Client: The target is a 3'-kinase from an unclassified Mesorhizobium, possibly just one domain of it: MLGDPGFDAANMFYNPLDRDALCLDPERIAHMAEVFATTLKQTPAAMLDHAIAYGCLSAAWHHEDDNAVEENRELSIAAAIRTVRATF

The starting nanobody, numbered sequentially rather than by an antibody scheme, is: QVQLQESGGGLVQPGGSLRLSCAASGSILDFSFMGWYRQPPGKQREWVATILRNGTLIYADSVKGRFAISRDNAKNTVYLQMNDLKPEDTAVYYCNAYRRLRSSWGQGTQVTVSS

Computed backbone of the complex, before any changes:
């Protein structure tokens, strides 16, 4: 568990739970990263790195629990975030 | 503020193809990425495809293998080639360009897939 404010905000990239298309949307990902970075006085790159790390940890947890649907969701969103991260 | 103008929409039968264009009033390499979104009747706008400044292409699962995004940097234009069209692809298609907290949107072009 990290005390870094950027990691605490990482969960927001994976919400809302019932709207995966929003979580995969590159414009939303980029906009959220820049807004959170401004608010938390960090870089957009750091915000996205924390969001990727969060999603990978969450997916590993779901894998251990045999929750394949949730595992795949977390990995798909993390991959989308990683793609946007490359523009920062 | 850059201006985006979509064109190429229309009525097509299922299985048909269309090519959308999005002409920008300035250099498209000034944006972190550009892409296509769509708004089906009575539904919220949803992401379709994106091309990053470095040329990387990404697609929503629902269009992967059927749609292809591309660009012509000299013409400041982004394209969406839509193949094997289905009735659920019916929507207004919007071009988007993103740069540092700012999105620019076109006015949209209607695509209707109907038998």
């Amino acid at each position: 568990m990290l005390g870094d404010p950027g990691f605490d905000a990482a969960n927001m990239f994976y919400n809302p739970l019932d709207r995966d298309a929003l979580c995969l949307d590159p414009e939303r990902i980029a906009h959220m990263a820049e807004v959170f970075a401004t608010t938390l006085k960090q870089t957009p790159a750091a915000m996205l790195d924390h969001a990727i790390a969060y999603g990978c940890l969450s997916a590993a947890w779901h894998h251990e629990d045999d929750n394949a649907v949730e595992e795949n969701r977390e990995l798909s969103i993390a991959a989308a975030i990683r793609t946007v991260r490359a523009t920062f | 503020q850059v201006q985006l103008q979509e064109s190429g929409g229309g009525l097509v039968q299922p299985g048909g193809s269309l090519r959308l264009s999005c002409a920008a009033s300035g250099s498209i390499l000034d944006f972190s990425f550009m892409g296509w979104y769509r708004q089906p009747p009575g539904k919220q706008r949803e992401w379709v495809a994106t091309i990053l400044r470095n040329g990387t292409l990404i697609y929503a699962d629902s269009v992967k293998g059927r749609f292809a995004i591309s660009r012509d940097n000299a013409k400041n234009t982004v394209y969406l080639q839509m193949n094997d069209l289905k009735p659920e692809d019916t929507a207004v298609y919007y071009c988007n360009a993103y740069r540092r907290l700012r999105s620019s949107w076109g006015q949209g072009t209607q695509v209707t897939v109907s038998s």

Consultant: All structures and binding effects here are predicted, not measured.

Client: True or false: giving the binder Ser32Gly, Thr50Arg and Leu101Trp would cost it some binding.

Consultant: True, predicted binding falls. In the starting design, our template, Ser32 grazes the target's Thr87, Thr50 rests on its Pro26, and Leu101 lies against its Glu34, hydrogen-bonding to it through the backbone. The mutant has no reliable pose, and no single mutation can be blamed.

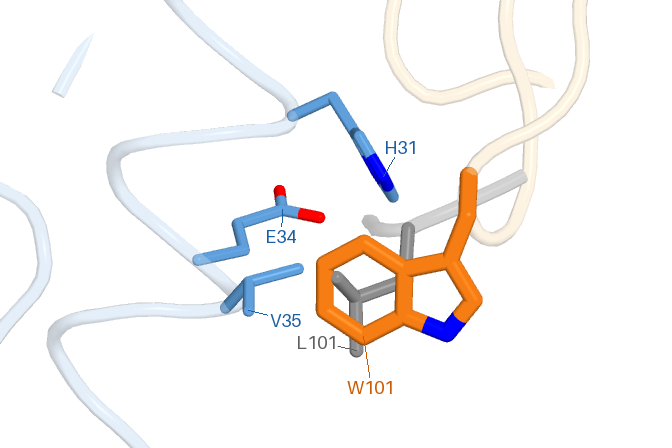
Leu101Trp near the target's His31, Glu34 and Val35, with the old side chain gray, the new one orange and target residues blue. The close-ups each come from a single predicted structure, whose polar contacts are dashed; the text follows the consensus of the predictions, so the two can differ.

Client: Do Arg100Gln, Leu101Val and Ser103Asn strengthen the binder's hold?

Consultant: No, predicted binding weakens. All three sit in CDR3, where Arg100 and Leu101 meet the target's Glu34 and Ser103 hydrogen-bonds to its Glu27. Disturbing both glutamate contacts may be the problem, but the new pose is too uncertain to tell.

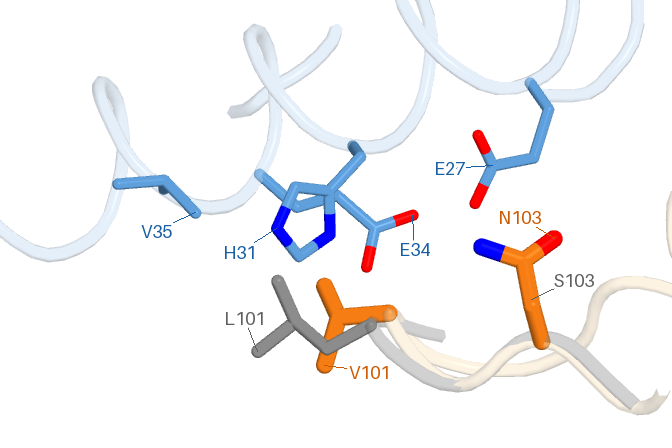
Leu101Val and Ser103Asn laid onto the template's pose, by the target's Glu27, His31, Glu34 and Val35.

Client: Does Leu101Phe alone tighten or loosen the modelled complex?

Consultant: It tightens it, and this design becomes the template. Phenylalanine keeps leucine's backbone hydrogen bond and packing with the target's Glu34. As the partner is unchanged, I can only infer that the flat ring covers this stretch of helix better.

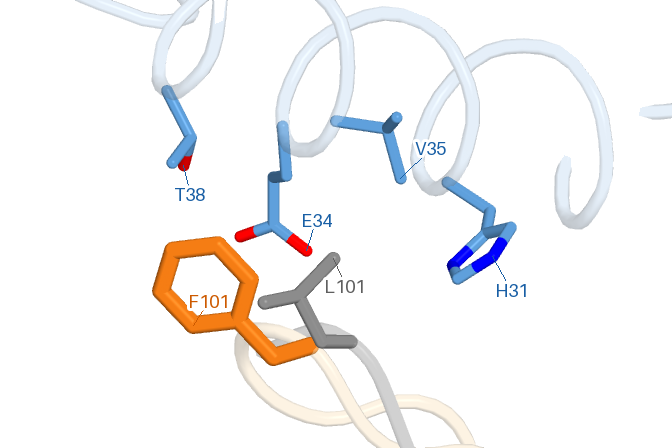
Leu101Phe beside the target's His31, Glu34, Val35 and Thr38.

Client: Could Arg100Asp boost affinity?

Consultant: No, it is expected to reduce it. Arg100 only brushes the target's Glu34, and the aspartate design cannot be placed with confidence. Swapping a positive charge for a negative one near a glutamate could hurt, though so faint a contact is thin evidence.

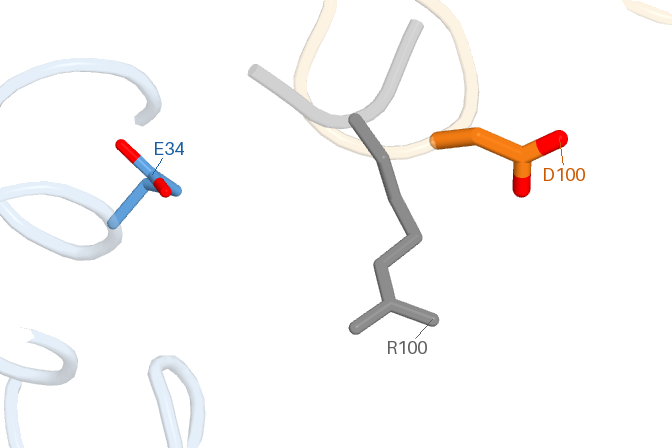
Arg100Asp near the target's Glu34.

Client: Is the binder improved by Tyr98Phe?

Consultant: It appears not; predicted binding is far worse. Tyr98, in CDR3, lies across the target's Glu27, Ala30, His31 and Glu34, hydrogen-bonding to Glu34 and the His31 backbone. Phenylalanine lacks only the hydroxyl, yet no dependable pose remains, suggesting that this group anchors the ring.

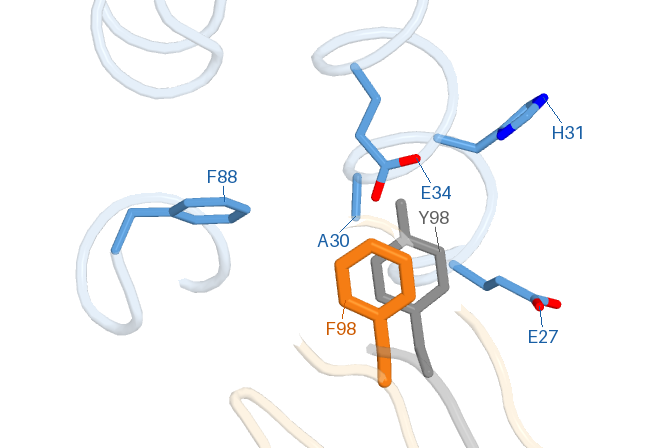
Tyr98Phe among the target's Glu27, Ala30, His31, Glu34 and Phe88.

Client: I'm curious whether Tyr98His leaves the target bound more firmly than the template does.

Consultant: No, less firmly in the model. Histidine hydrogen-bonds to the target's Glu27 and Glu34 and still touches Ala30, while the binder's Arg100 picks up the target's Pro44. But the His31 contacts and the packing on Glu34 disappear. A smaller polar ring seems to do only part of tyrosine's job.

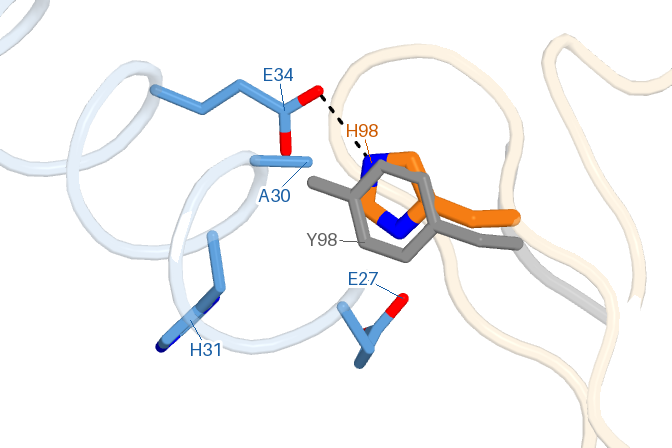
Tyr98His with the target's Glu27, Ala30, His31 and Glu34.

Client: True or false: Ser32Trp, Ile58Tyr and Phe101Asp would cost binding.

Consultant: True, and the predicted loss is large. No credible pose emerges. Bulky rings replace Ser32, near the target's Thr87, and Ile58, on its Pro26 and Thr83, while an acid replaces the ring against its Glu34. Crowding and repulsion are both plausible, but cannot be separated here.

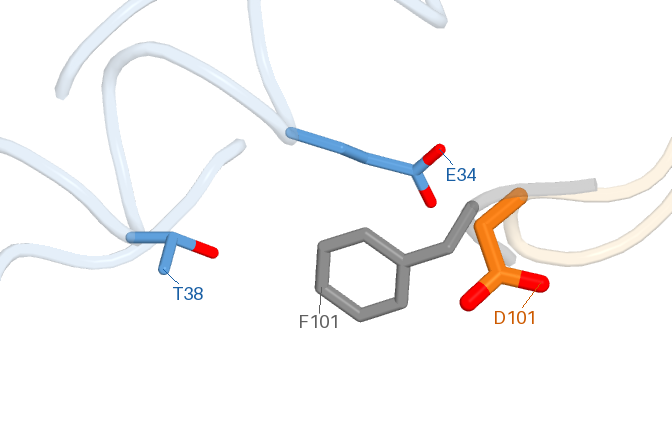
Phe101Asp near the target's Glu34 and Thr38.

Client: Does Leu52Tyr strengthen the hold?

Consultant: Yes, predicted binding strengthens, making this the new template. In CDR2, Leu52 touches only the target's Thr87 by now, whereas tyrosine also reaches Pro26, Thr83 and Val84. The ring probably fills a largely nonpolar patch between helices. The binder's Ser32 also settles onto Thr87 and Trp105 onto Glu27, although Ile58 leaves Thr83, and Tyr37 and Tyr98 lose contacts with Glu27.

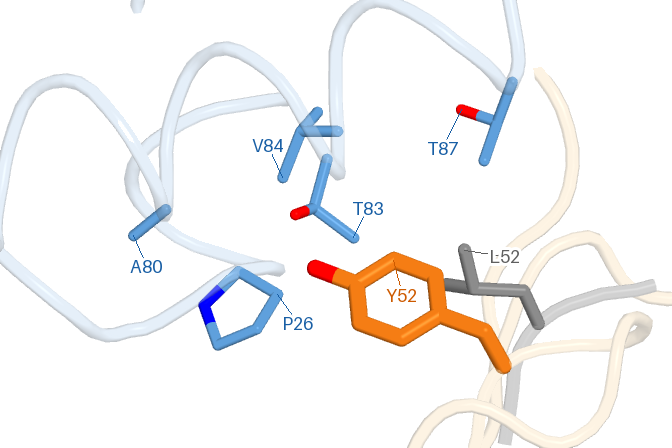
Leu52Tyr against the target's Pro26, Ala80, Thr83, Val84 and Thr87.

Client: Do Ser32Gly, Tyr98Asp and Arg100Leu tighten or loosen the modelled complex?

Consultant: They loosen it greatly, leaving no trustworthy pose. In the template, Ser32 meets the target's Thr87, Arg100 its Phe88, and Tyr98 its Ala30, Phe88 and Glu34. I suspect Tyr98Asp, which trades a hydrogen-bond donor for an acid beside Glu34, but it isn't isolated.

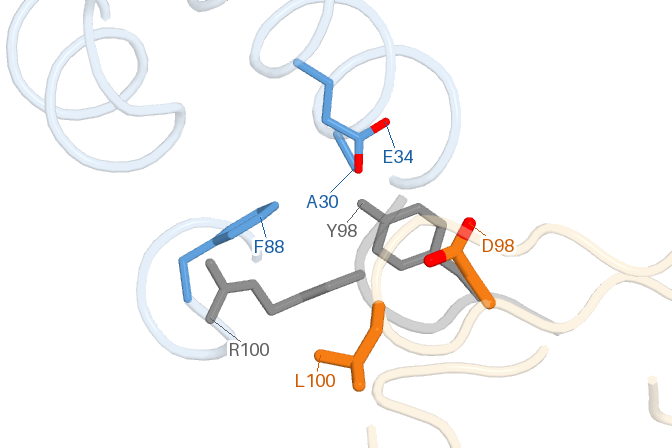
Tyr98Asp and Arg100Leu overlaid on the template's pose, near the target's Ala30, Glu34 and Phe88.

Client: Could Phe33Leu, Tyr52Phe and Phe101Leu boost affinity?

Consultant: No, predicted affinity stays about level, so the template stands. Leu33 still covers the target's Pro26 and Glu27, and Phe52 keeps tyrosine's partners, hinting that the ring matters more than the hydroxyl there. Leu101 holds Glu34 and exchanges Pro44 for Val35. Elsewhere in the binder, Tyr98 gains packing while Ser32, Ser103 and Trp105 lose some, so opposing effects may cancel.

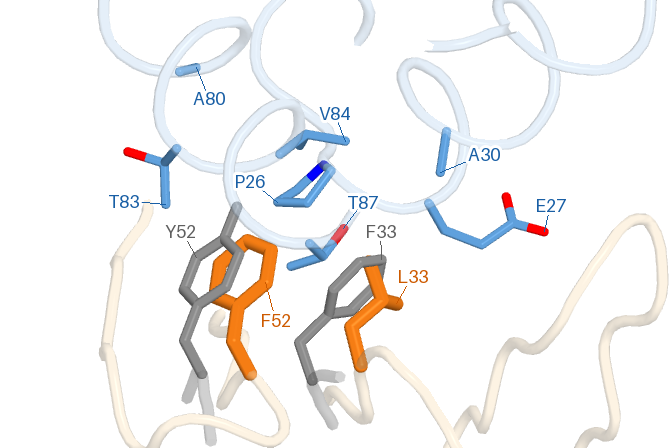
Tyr52Phe and Phe33Leu by the target's Pro26, Glu27, Ala30, Ala80, Thr83, Val84 and Thr87.

Client: Is the current template improved by Arg100Asp?

Consultant: It appears not; predicted binding hardly changes, and the mutation is not kept. Arginine rests on the target's Phe88, while aspartate makes no lasting contact. The binder's Phe101 takes up Phe88, but both it and Tyr98 lose their hydrogen bonds to Glu34. The contacts don't explain why this mutation hurts the earlier template and not this one.

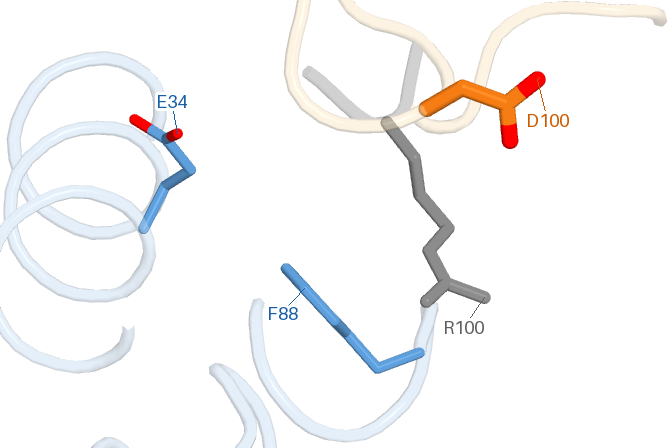
Arg100Asp near the target's Glu34 and Phe88.

Client: Does Ser32Arg leave the target bound more firmly?

Consultant: No, less firmly by prediction. In CDR1, serine simply touches the target's Thr87. Arginine keeps that contact, hydrogen-bonds to the Thr87 backbone and reaches Phe88. Those gains don't account for the result, a reminder that added contacts need not mean a better design.

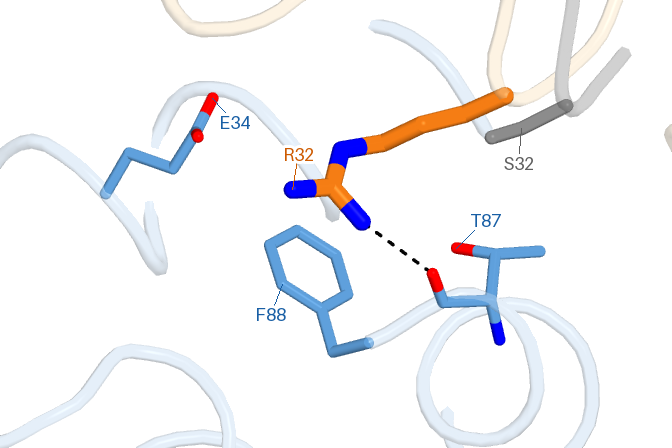
Ser32Arg with the target's Glu34, Thr87 and Phe88.

Client: True or false: Phe33Tyr would cost binding.

Consultant: True, the model shows a large loss. Phe33 sits against the target's Pro26 and Glu27, and with tyrosine the pose becomes uncertain. Perhaps the site has neither room nor a hydrogen-bond partner for the added hydroxyl.

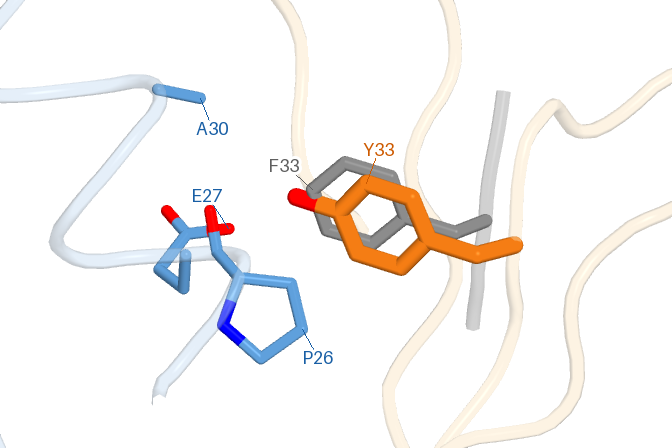
Phe33Tyr facing the target's Pro26, Glu27 and Ala30.

Client: Does Asn96Ala strengthen the hold?

Consultant: No, computed binding stays roughly where it is, as does the template. Asn96, in CDR3, just skims the target's Glu27. Alanine makes no persistent contact, and the binder's Trp105 also slips off Glu27. Neither contact seems to carry much weight.

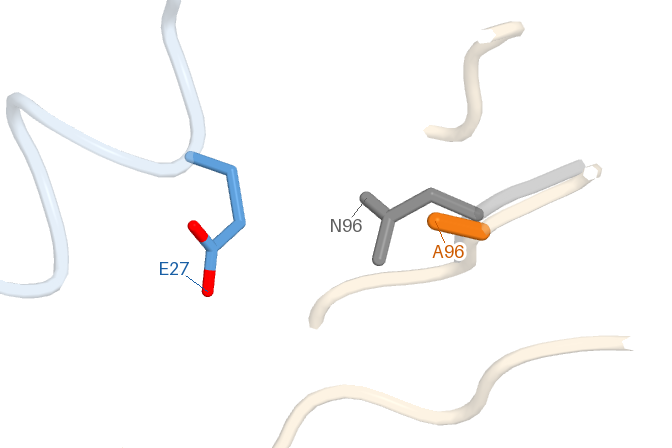
Asn96Ala near the target's Glu27.

Client: Do Ser32Arg, Phe33Leu and Ile58Ser together tighten or loosen the modelled complex?

Consultant: They tighten it, and all three enter the template. Arg32 again bonds to the target's Thr87 backbone and packs on Thr87 and Phe88. Leu33 keeps Pro26 and Glu27, while Ser58 mostly gives up isoleucine's contact with Pro26. The binder's Tyr98 gains Glu27 and His31, and Phe101 gains Val35, though Ser103 and Trp105 lose packing on Glu27.

Since Ser32Arg alone is unfavorable, the smaller side chains may let the binder settle in a way that suits arginine. The credit belongs to the combination.

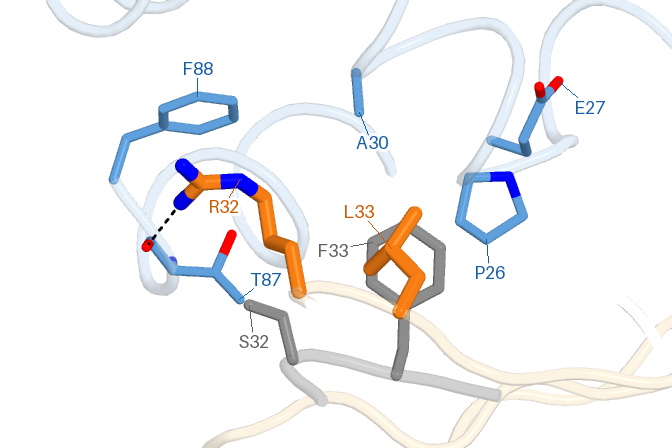
Phe33Leu and Ser32Arg with the target's Pro26, Glu27, Ala30, Thr87 and Phe88.

Client: Could Thr50Ile boost affinity?

Consultant: No, it is predicted to reduce it. Both side chains pack on the target's Pro26 from CDR2, so the contacts offer no explanation. Isoleucine may be too bulky there, or threonine's hydroxyl may help the binder hold its shape.

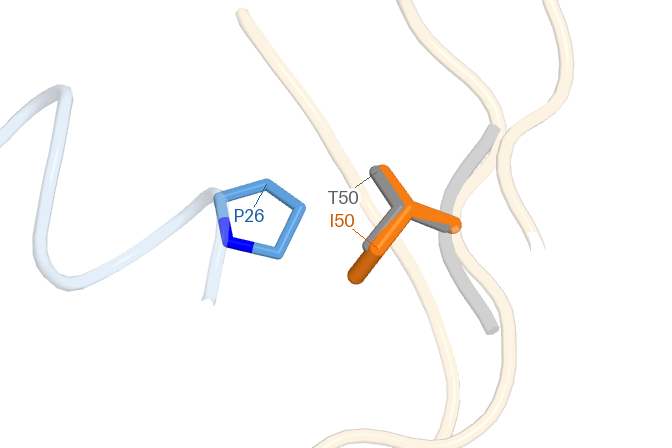
Thr50Ile next to the target's Pro26.

Client: Is the binder improved by Leu33Pro?

Consultant: It appears not; modelled binding worsens sharply. Leucine covers the target's Pro26 and Glu27, while the proline design has no convincing pose. Proline restricts the backbone and removes its hydrogen-bond donor, which could distort the end of CDR1.

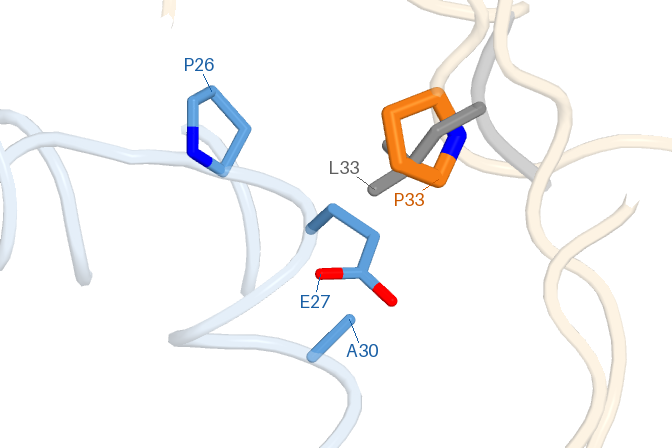
Leu33Pro by the target's Pro26, Glu27 and Ala30.

Client: I'm curious whether Arg53Ala leaves the target bound more firmly.

Consultant: No, about as firmly in the prediction, so the template is unchanged. Arg53, in CDR2, makes only glancing contact with the target's Thr87, and alanine makes nothing consistent. This side chain looks peripheral.

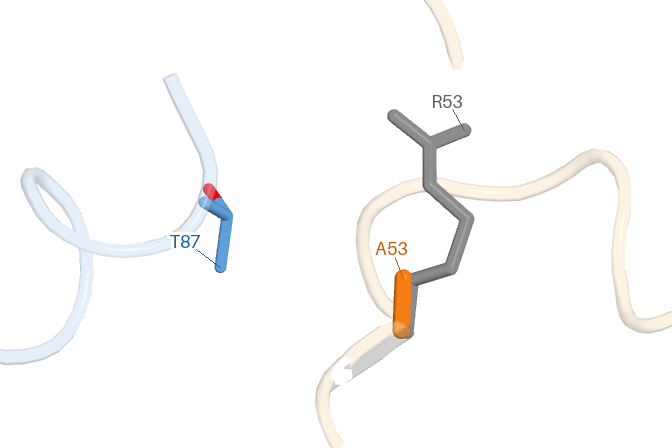
Arg53Ala near the target's Thr87.

Client: True or false: Leu33Gly, Tyr52Pro and Tyr98Arg would cost binding.

Consultant: True, predicted binding drops steeply, and no pose can be trusted. The mutations replace Leu33 on the target's Pro26 and Glu27, Tyr52 on the patch around Val84, and Tyr98 along the helix bearing Glu34. Arginine might seem to suit the glutamates, but its effect can't be separated from the other changes.

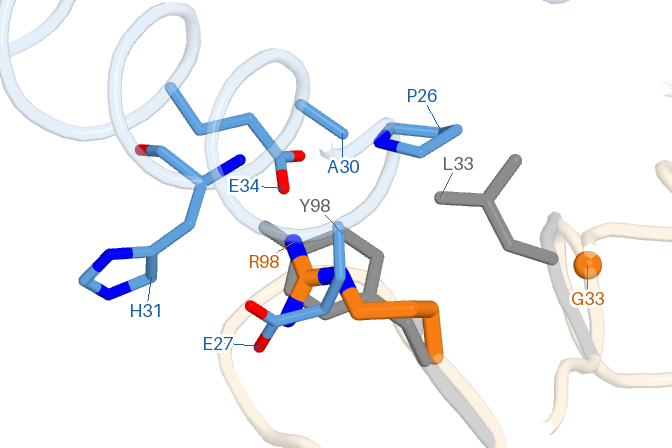
Tyr98Arg and Leu33Gly superimposed on the template's pose, by the target's Pro26, Glu27, Ala30, His31 and Glu34.

Client: Which design is best overall?

Consultant: The one carrying Ser32Arg, Phe33Leu, Leu52Tyr, Ile58Ser and Leu101Phe. Its modelled interface is confident, and its predicted binding is far better than the starting design's: QVQLQESGGGLVQPGGSLRLSCAASGSILDFRLMGWYRQPPGKQREWVATIYRNGTLSYADSVKGRFAISRDNAKNTVYLQMNDLKPEDTAVYYCNAYRRFRSSWGQGTQVTVSS

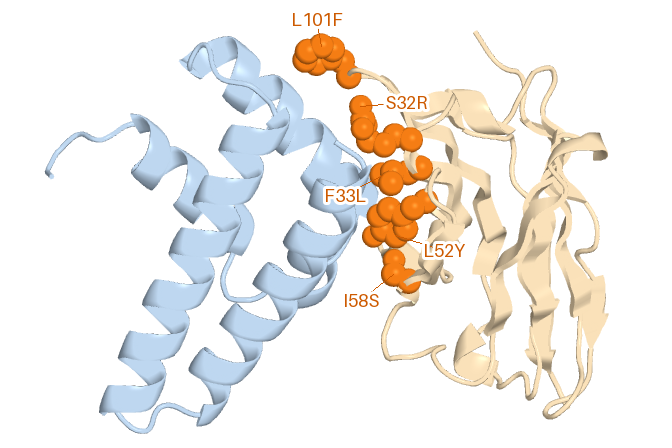
The whole final complex, with the target pale blue, the binder pale orange and side chains that differ from the start as orange spheres.

Client: So what does this target want from a binder?

Consultant: The predictions favor tyrosine at binder position 98, with a ring to lie along the target's helix and a hydroxyl to bond with Glu34. They favor an aromatic ring at 52 to span Pro26, Thr83, Val84 and Thr87, and a hydrophobic residue at 101, preferably phenylalanine, whose backbone bonds to His31 and Glu34. Position 33 suits leucine or phenylalanine, and 50 prefers threonine to isoleucine. Arginine at 32 is favored only in company with Leu33 and Ser58.

The binder's Ser103 bonds to the target's Glu27. In the framework, Tyr37 bonds to Asp25, Gln44 bonds to Arg19, and Trp47 covers Leu24, Asp25 and Pro26, though none of these framework residues is varied here. Binder positions 53 and 96 tolerate alanine, while the effect of an acid at 100 depends on the template.

The predictions argue against replacing Tyr98, putting tyrosine or proline at 33, adding bulk at 50, and assuming that a mutation behaves the same way in every template.